# Shaping an antibody Fv against an AlpA family phage regulatory protein

The target, an AlpA family phage regulatory protein from Thermodesulfobacteriota: MQKQKQHQPTEAPPSPSPPATVNPKSLLRLPQVLELIPVSRSAWWAGVKSGLYPAPVKLSANVTCWRASDILEITEGSRHE

The starting Fv: VH: EVQLQQPGPVLVKPGPSVKISCKASGFTSTSTPTHWVKQSHGKSLEWIGLVYPNNGTTYYNQQFKGKATLTVDTSSSTAYMDLNSLTSEDSAVYYCTRYVYGPNRTEVWGTGTTVTVSS VL: QIVLTQSPALMAASPGEKVTITCSVSSSIDTLFLHWYQQKSETSPKPWIYGASNLASGVPVRFSGSGSGTSYSLTISSMEAEDAATYYCQQLYENPLTFGGGTKLEIK

Folding the sequences together gives this model.
């Protein structure tokens, strides 16, 4: 009867499980965005100005972020995870 | 399924302004910007600018600053372009377009609004 | 501003011929920012190729895109009557976003 124990949570893929999951409700700073969408900083900002990438959210005059949900939409939930 | 609805042809006199709507339906993203594009008869396409729906941030082609004003009403999912001080040079087909983000990148175009400025 | 020059402006091809349309960009851009559109008369432009080489949804596999830097092309491996249209390239790298002048492709 113990076999159905691997009725496991599906987000625990076999051991080679990927790194951290991004919370869709969080805000990301540019370095975190570029880890998910690996373009240059200049390409990223060109895309924002051209509408290729989502507009930022200003948390304050000096803090520019992007909604994680917007970034994940571009990657369609990221890699095959 | 995803659509951008624009009004049909508009005939206007020189001088006043016209406001063209672009109503989005079927989109799941709230951060996708609306672009506006002009196509004069027999000519190529000219980018006017874009507006982001979630905060109203705009980027304009310098050629159209002062001529076009881009806004968005998020409650109705409708973007607007206001063309002021109309002249015959403003006669064209105006398109709105919007991306659907994703790895396959989909772009939706409205059916276009023909503006005719009668002399 | 970045100028896109398309060549040829007008051409005709017989069914089955290979067609190549070029887009020359006045300064080097990242391929992510080069798109192609197909426009038939009385209709809005349709997205055709994005990021220089990726086919938009529903585009027949006889179409392909290539290039980098300042030189890009759209190729039809075997012309079909339905491919008669005007094709535009666009850059989204730098404001103002600009389009090429178009290539009108006719069927012989």
């Amino acid at each position: 009867m113990q076999k159905q124990k691997q009725h496991q949570p599906t987000e625990a893929p076999p051991s080679p499980s990927p790194p951290a999951t991004v919370n869709p409700k969080s805000l990301l700073r540019l370095p975190q965005v570029l880890e998910l969408i690996p373009v240059s900083r200049s390409a990223w900002w060109a895309g924002v100005k051209s509408g290729l990438y989502p507009a930022p959210v200003k948390l304050s005059a000096n803090v520019t972020c992007w909604r994680a949900s917007d970034i994940l939409e571009i990657t369609e939930g990221s890699r095959h995870e | 399924e995803v659509q951008l609805q624009q009004p049909g042809p508009v005939l206007v006199k020189p001088g006043p302004s016209v406001k063209i709507s672009c109503k989005a339906s079927g989109f799941t993203s709230t951060s996708t910007p609306t672009h506006w594009v002009k196509q004069s008869h027999g000519k190529s396409l000219e980018w006017i600018g874009l507006v982001y729906p979630n905060n109203g941030t705009t980027y304009y082609n310098q050629q159209f600053k002062g001529k076009a004003t881009l806004t968005v009403d998020t409650s109705s999912s409708t973007a607007y372009m206001d063309l002021n001080s109309l002249t015959s040079e403003d006669s064209a087909v105006y398109y709105c377009t919007r991306y659907v983000y994703g790895p396959n990148r989909t772009e939706v175009w409205g059916t276009g609004t023909t503006v005719t400025v009668s002399s | 501003q970045i100028v896109l020059t398309q060549s040829p402006a007008l051409m005709a091809a017989s069914p089955g011929e290979k067609v190549t349309i070029t887009c020359s960009v006045s300064s080097s851009i990242d391929t992510l920012f080069l798109h192609w559109y197909q426009q038939k008369s009385e209709t809005s432009p349709k997205p055709w190729i994005y990021g220089a080489s990726n086919l938009a949804s529903g585009v027949p596999v006889r179409f392909s895109g290539s290039g980098s830097g300042t030189s890009y092309s759209l190729t039809i491996s075997s012309m079909e009557a339905e491919d008669a249209a005007t094709y535009y390239c666009q850059q989204l790298y730098e404001n103002p976003l600009t389009f090429g002048g178009g290539t009108k492709l006719e069927i012989k």

The site centers on target Ala46 to Ala55, where a helix runs into a loop, and extends to a helix bearing Asp70, Glu73 and Ile74. Binder residues are marked HC (heavy chain) or LC (light chain) and numbered sequentially along each chain; unmarked residues are the target's. All structures and outcomes here are computed predictions, not assay results.

## Mutant 1

Does the starting design gain or lose affinity with HC S29E, P33L and N55G? It is predicted to lose a great deal.

In CDR-H1, HC Ser29 hydrogen-bonds to Glu73 and HC Pro33 rests against Gly51, while HC Asn55 has no steady partner. The mutant has no reliable pose, but glutamate may repel Glu73, and leucine may crowd Gly51.

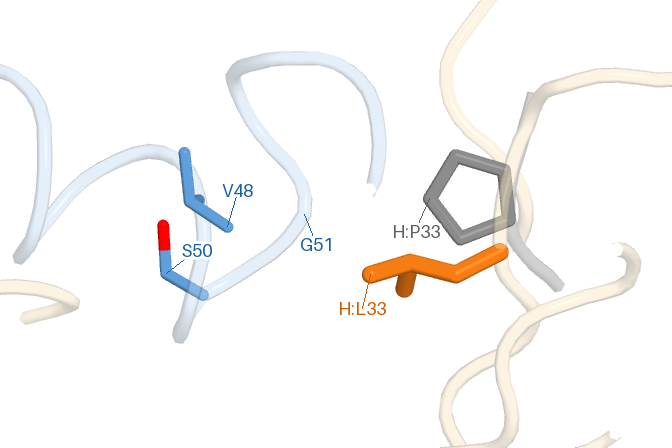
HC P33L near target Val48, Ser50 and Gly51, with the old side chain gray, the new orange and the target blue. In every panel, a dashed line is a polar contact in that particular model; the discussion ignores those that don't recur across predictions.

## Mutant 2

What should we expect from HC Y101M and P103L with LC F33Y? Predicted binding is impaired.

HC Tyr101, in CDR-H3, hydrogen-bonds to the Gly51 backbone and bridges the target's loop and acidic helix. Methionine lacks both its ring and its hydroxyl. HC Pro103 and LC Phe33 also touch the target, however, and no dependable pose shows what fails.

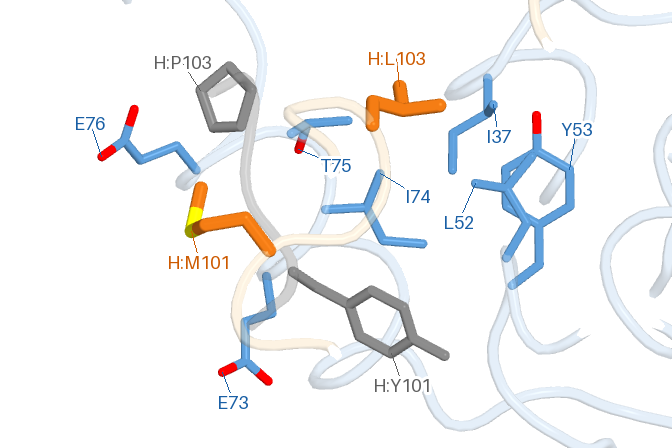
HC Y101M and P103L, overlaid on the earlier pose, near target Leu52, Ile74 and Glu76.

## Mutant 3

What is the expected outcome of HC T32S, Y52W and Y99F? Modelled binding is about unchanged.

In CDR-H2, HC Trp52 keeps the tyrosine's packing on Pro54 and Ala55 and adds Gly51, but gives up hydrogen bonds to the Val48 and Tyr53 backbone. HC Phe99 still covers Gly51 and Leu52, and HC position 32 stays out of steady contact. The start remains the working design.

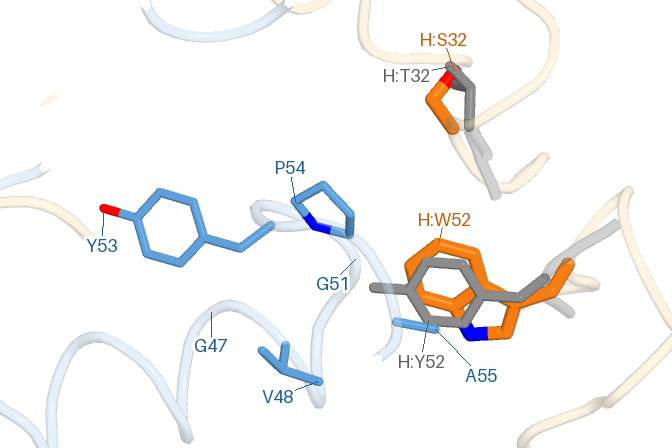
HC Y52W and T32S with target Gly51, Pro54 and Ala55.

## Mutant 4

Do HC S31R, LC F33Y and LC Y93F make the association less stable? Yes, in the prediction they do.

HC Ser31 hydrogen-bonds to Asp70, and LC Tyr93 grazes Ala46. LC Phe33, in CDR-L1, lies on Ala43, Ala46, Gly47 and Leu52, a nonpolar patch where an added hydroxyl may be costly to bury. The mutant's pose is too uncertain to confirm this.

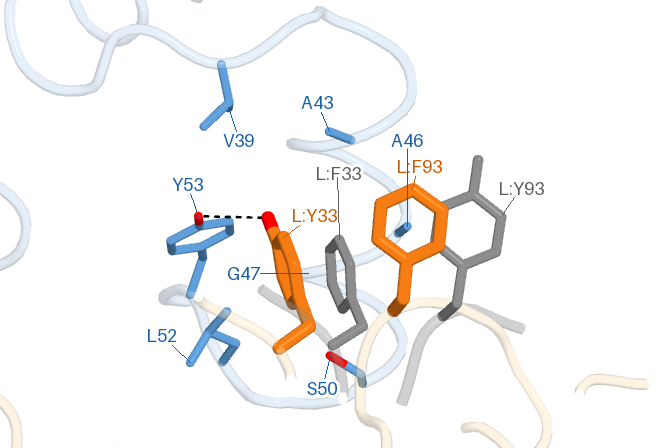
LC F33Y and Y93F with target Ala43, Ala46 and Leu52.

## Mutant 5

What's the verdict on HC T32S and Y99F alone? It is favorable, with stronger predicted binding, and this becomes the working design.

HC Phe99, in CDR-H3, keeps Gly51 and Leu52, so that packing apparently needs no hydroxyl. HC Ser32 has no steady contact, but its neighbor HC Ser31 switches its hydrogen bond from Asp70 to Glu73. Mutant 3 differs only by HC Y52W, which seems to cancel the gain there.

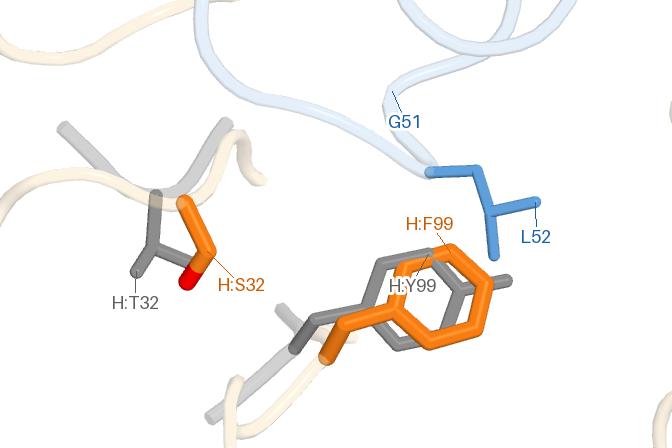
HC Y99F and T32S with target Gly51 and Leu52.

## Mutant 6

Is affinity gained or lost with HC S29F, HC F99K and LC L32G? Predicted affinity falls.

HC Phe29 loses the serine's bond to Glu73, HC Lys99 only skims Gly51 and Leu52, and LC Gly32 gives up the leucine's contact with Val39. HC Tyr101 also loses its bond to Gly51. Thinner nonpolar packing plausibly contributes.

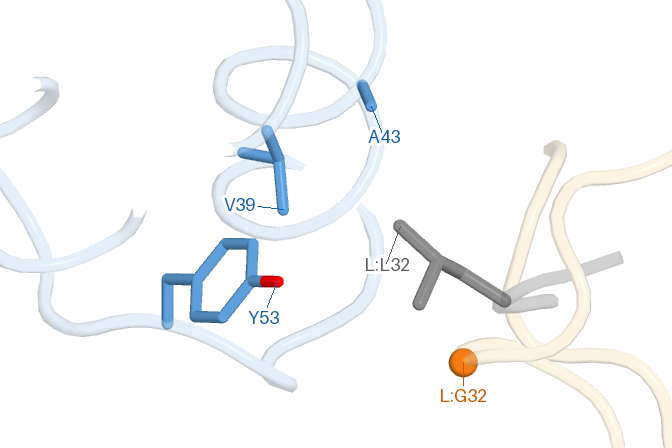
LC L32G with target Val39, Ala43 and Tyr53.

## Mutant 7

How should HC S31N, Y59Q and G102S compare with the working design? Binding is expected to be impaired.

HC Asn31 trades Glu73 for a bond to the Ala55 backbone, HC Gln59 replaces packing on Lys49 with a bond to its backbone, and HC position 102 stays marginal. These new bonds may not repay losses elsewhere, including HC Leu50 against Ser50 and the HC Tyr52 bond to Tyr53.

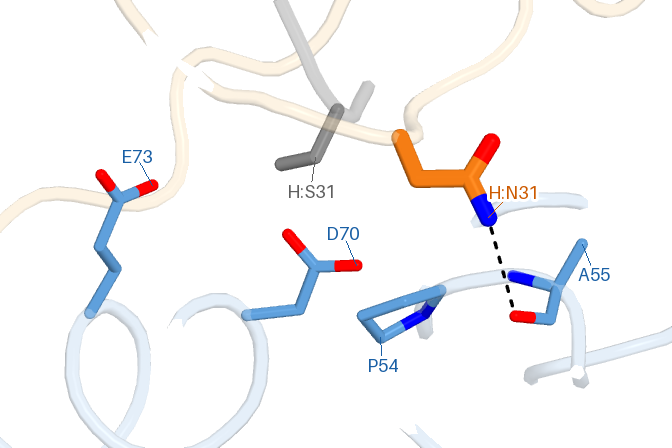
HC S31N with target Ala55, Asp70 and Glu73.

## Mutant 8

What outcome follows from HC S29V, S31N and Y101R? Predicted binding is greatly diminished.

Both serines hydrogen-bond to Glu73 in the working design. Arginine might seem suited to that acid, but it replaces a ring that also lies against Leu52, Pro54 and Ile74, probably poor company for a charge. No credible pose emerges.

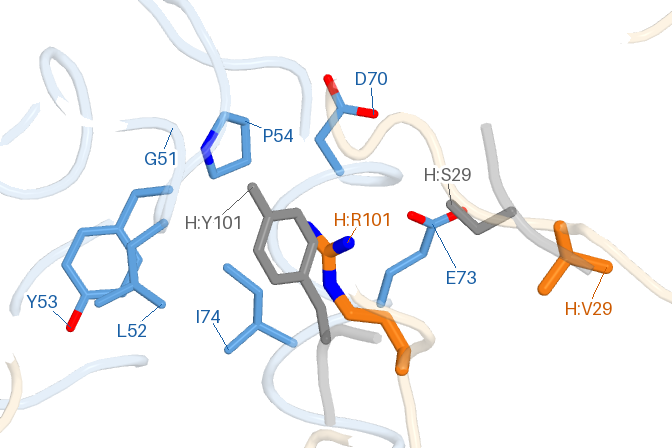
HC Y101R and S29V with target Leu52, Pro54 and Glu73.

## Mutant 9

Do HC Y52F, LC D30P and LC F33P destabilize the association? Yes, it is predicted to be far less stable.

HC Phe52 lacks the hydroxyl that reaches the Val48 and Tyr53 backbone. LC Asp30 only brushes Ala43, but two prolines could reshape CDR-L1 while removing its ring from the nonpolar patch. Without a trustworthy pose, these remain possibilities.

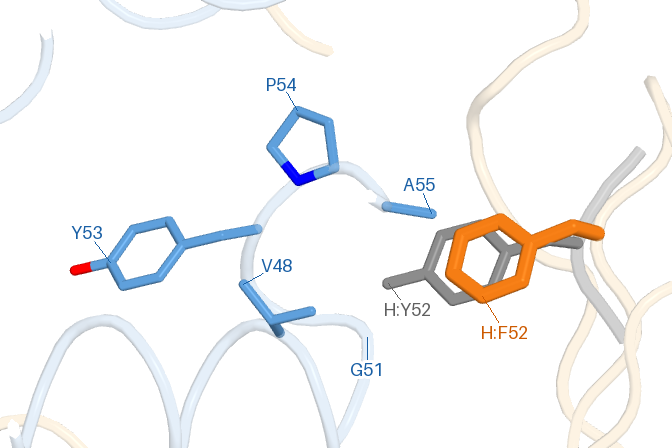
HC Y52F, overlaid on the earlier pose, with target Val48, Tyr53 and Pro54.

## Mutant 10

Do HC Y59R, HC Y101N and LC D30G raise or lower affinity? They lower the computed affinity.

HC Arg59 keeps Lys49 and adds a bond to its backbone, while LC Gly30 loses a faint contact. HC Asn101 retains only Glu73 among the tyrosine's partners, and the CDR-H1 hydrogen bonds rearrange. Asparagine is probably too small to span loop and helix.

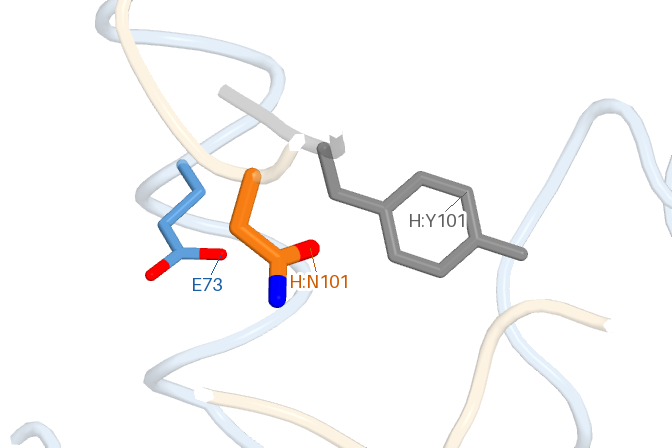
HC Y101N beside target Glu73, with the old binder overlaid on the new pose.

## Mutant 11

What do we expect of HC Y52W, N55D and R105L? Predicted binding improves, and all three edits join the working design.

HC Trp52 again exchanges backbone bonds for packing on Gly51. HC Leu105, in CDR-H3, meets Leu52 as the arginine did, perhaps a better match without the charge. HC Asp55 has no steady contact, HC Pro103 gains Gly77, and the CDR-H1 bonds to Glu73 disappear. Since tryptophan brings no benefit in mutant 3, the gain may depend on its companions.

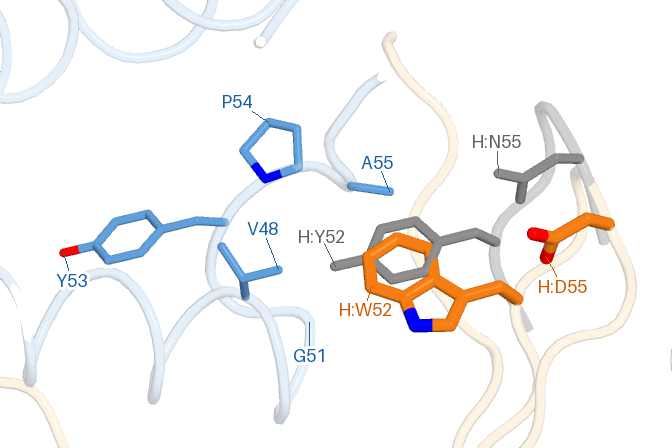
HC Y52W and N55D with target Gly51, Pro54 and Ala55.

## Mutant 12

What is the likely result of HC S29H, W52L and Y101L? Modelled binding drops sharply.

HC Ser29 now only grazes Glu73, but HC Trp52 and HC Tyr101 both press on the loop around Pro54. Leucine keeps their hydrophobicity without their flat faces or the tyrosine's hydrogen bonds, which may be why no convincing pose is found.

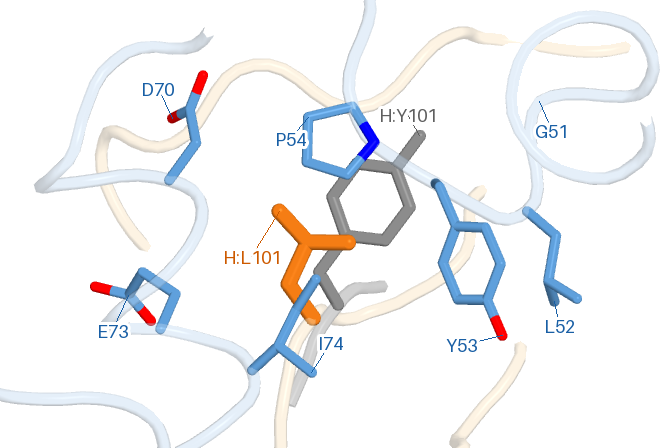
HC Y101L with target Gly51, Tyr53, Pro54 and Ile74.

## Mutant 13

Do HC S29K, HC P103M and LC Y93N make the complex less stable? Yes, by a large predicted margin.

HC Lys29 hardly reaches Glu73 despite its opposite charge. HC Met103 loses the proline's contacts with Glu76 and Gly77, and LC Asn93, in CDR-L3, only brushes Ala46, where tyrosine packed. The pose shifts and HC His35 loses its bond to Ser50, suggesting that these outer contacts help position the center.

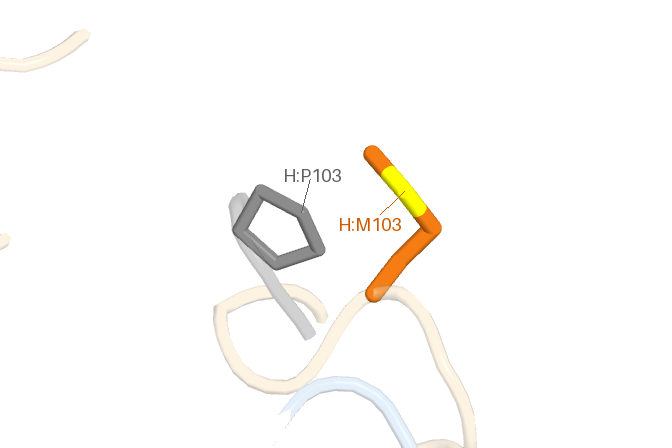
HC P103M, with the old binder overlaid on the new pose.

## Mutant 14

What's the verdict on HC P53H, T57E and V100I? Predicted binding is stronger, so this becomes the working design.

None of these CDR-H2 and CDR-H3 positions steadily touches the target before or after, so their own contacts do not explain the result. The effect may be indirect, as HC Ser31 gains hydrogen bonds to Asp70 and the Ala55 backbone.

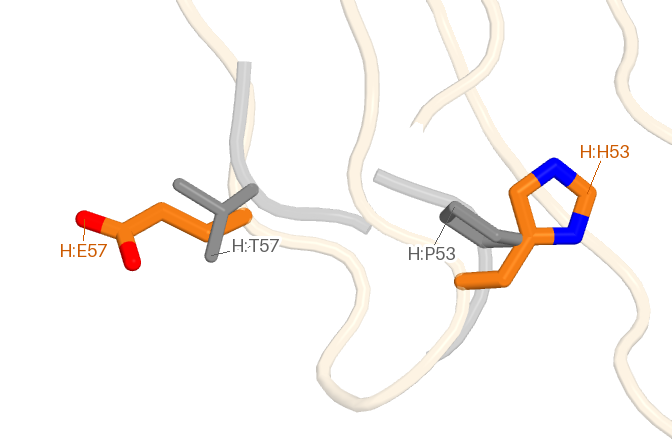
The HC P53H and T57E edits.

## Mutant 15

Do HC H35Y and Y101V gain or lose affinity? They bring a large predicted loss.

HC His35 and HC Tyr101 hold the backbone of Ser50, Gly51 and Tyr53. The mutant sits differently, with HC Tyr35 bonding to Ser60 and HC Val101 against Leu27 and Val57. Enlarging one side chain while shrinking the other probably spoils the original fit.

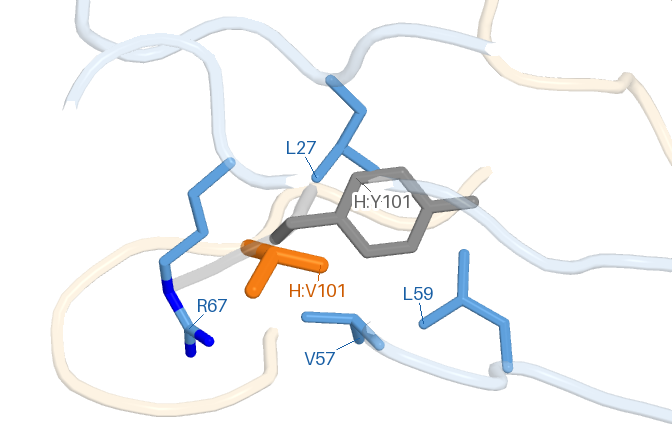
HC Y101V with target Leu27 and Val57, the old binder overlaid on the new pose.

## What this target wants

The best design is mutant 14, predicted to bind far better than the start. It carries HC T32S, Y52W, P53H, N55D, T57E, Y99F, V100I and R105L.

Its sequence: VH: EVQLQQPGPVLVKPGPSVKISCKASGFTSTSSPTHWVKQSHGKSLEWIGLVWHNDGETYYNQQFKGKATLTVDTSSSTAYMDLNSLTSEDSAVYYCTRFIYGPNLTEVWGTGTTVTVSS VL: QIVLTQSPALMAASPGEKVTITCSVSSSIDTLFLHWYQQKSETSPKPWIYGASNLASGVPVRFSGSGSGTSYSLTISSMEAEDAATYYCQQLYENPLTFGGGTKLEIK

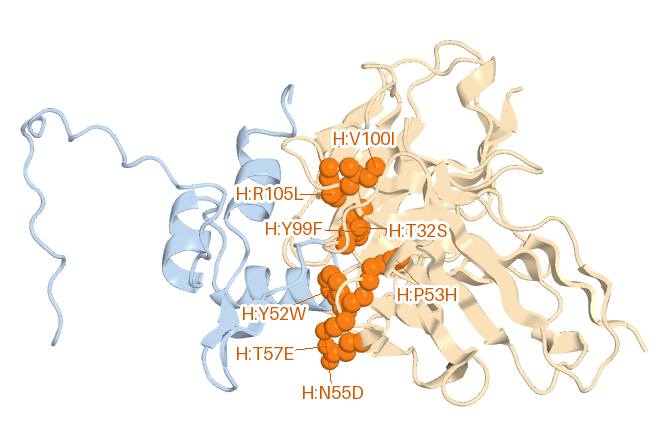
The final complex, target pale blue and binder pale orange, with changed side chains as orange spheres.

The predictions favor nonpolar cover for the target's Gly51 to Ala55 loop, with rings at HC 52, 99 and 101, and LC Phe33 on the adjoining helix. They also favor hydrogen bonds to exposed target backbone from HC Tyr101, HC His35 and HC Ser31. At the edges, they favor keeping the small serines at HC 29 and 31 and the packing of HC Pro103, LC Leu32 and LC Tyr93.

Because the edits come in groups, individual blame is uncertain, but every mutant replacing HC Tyr101, HC Ser29 or LC Phe33 fares worse. The predictions argue against trading the central rings for smaller or charged side chains, and against adding a positive charge simply because a target acid lies nearby.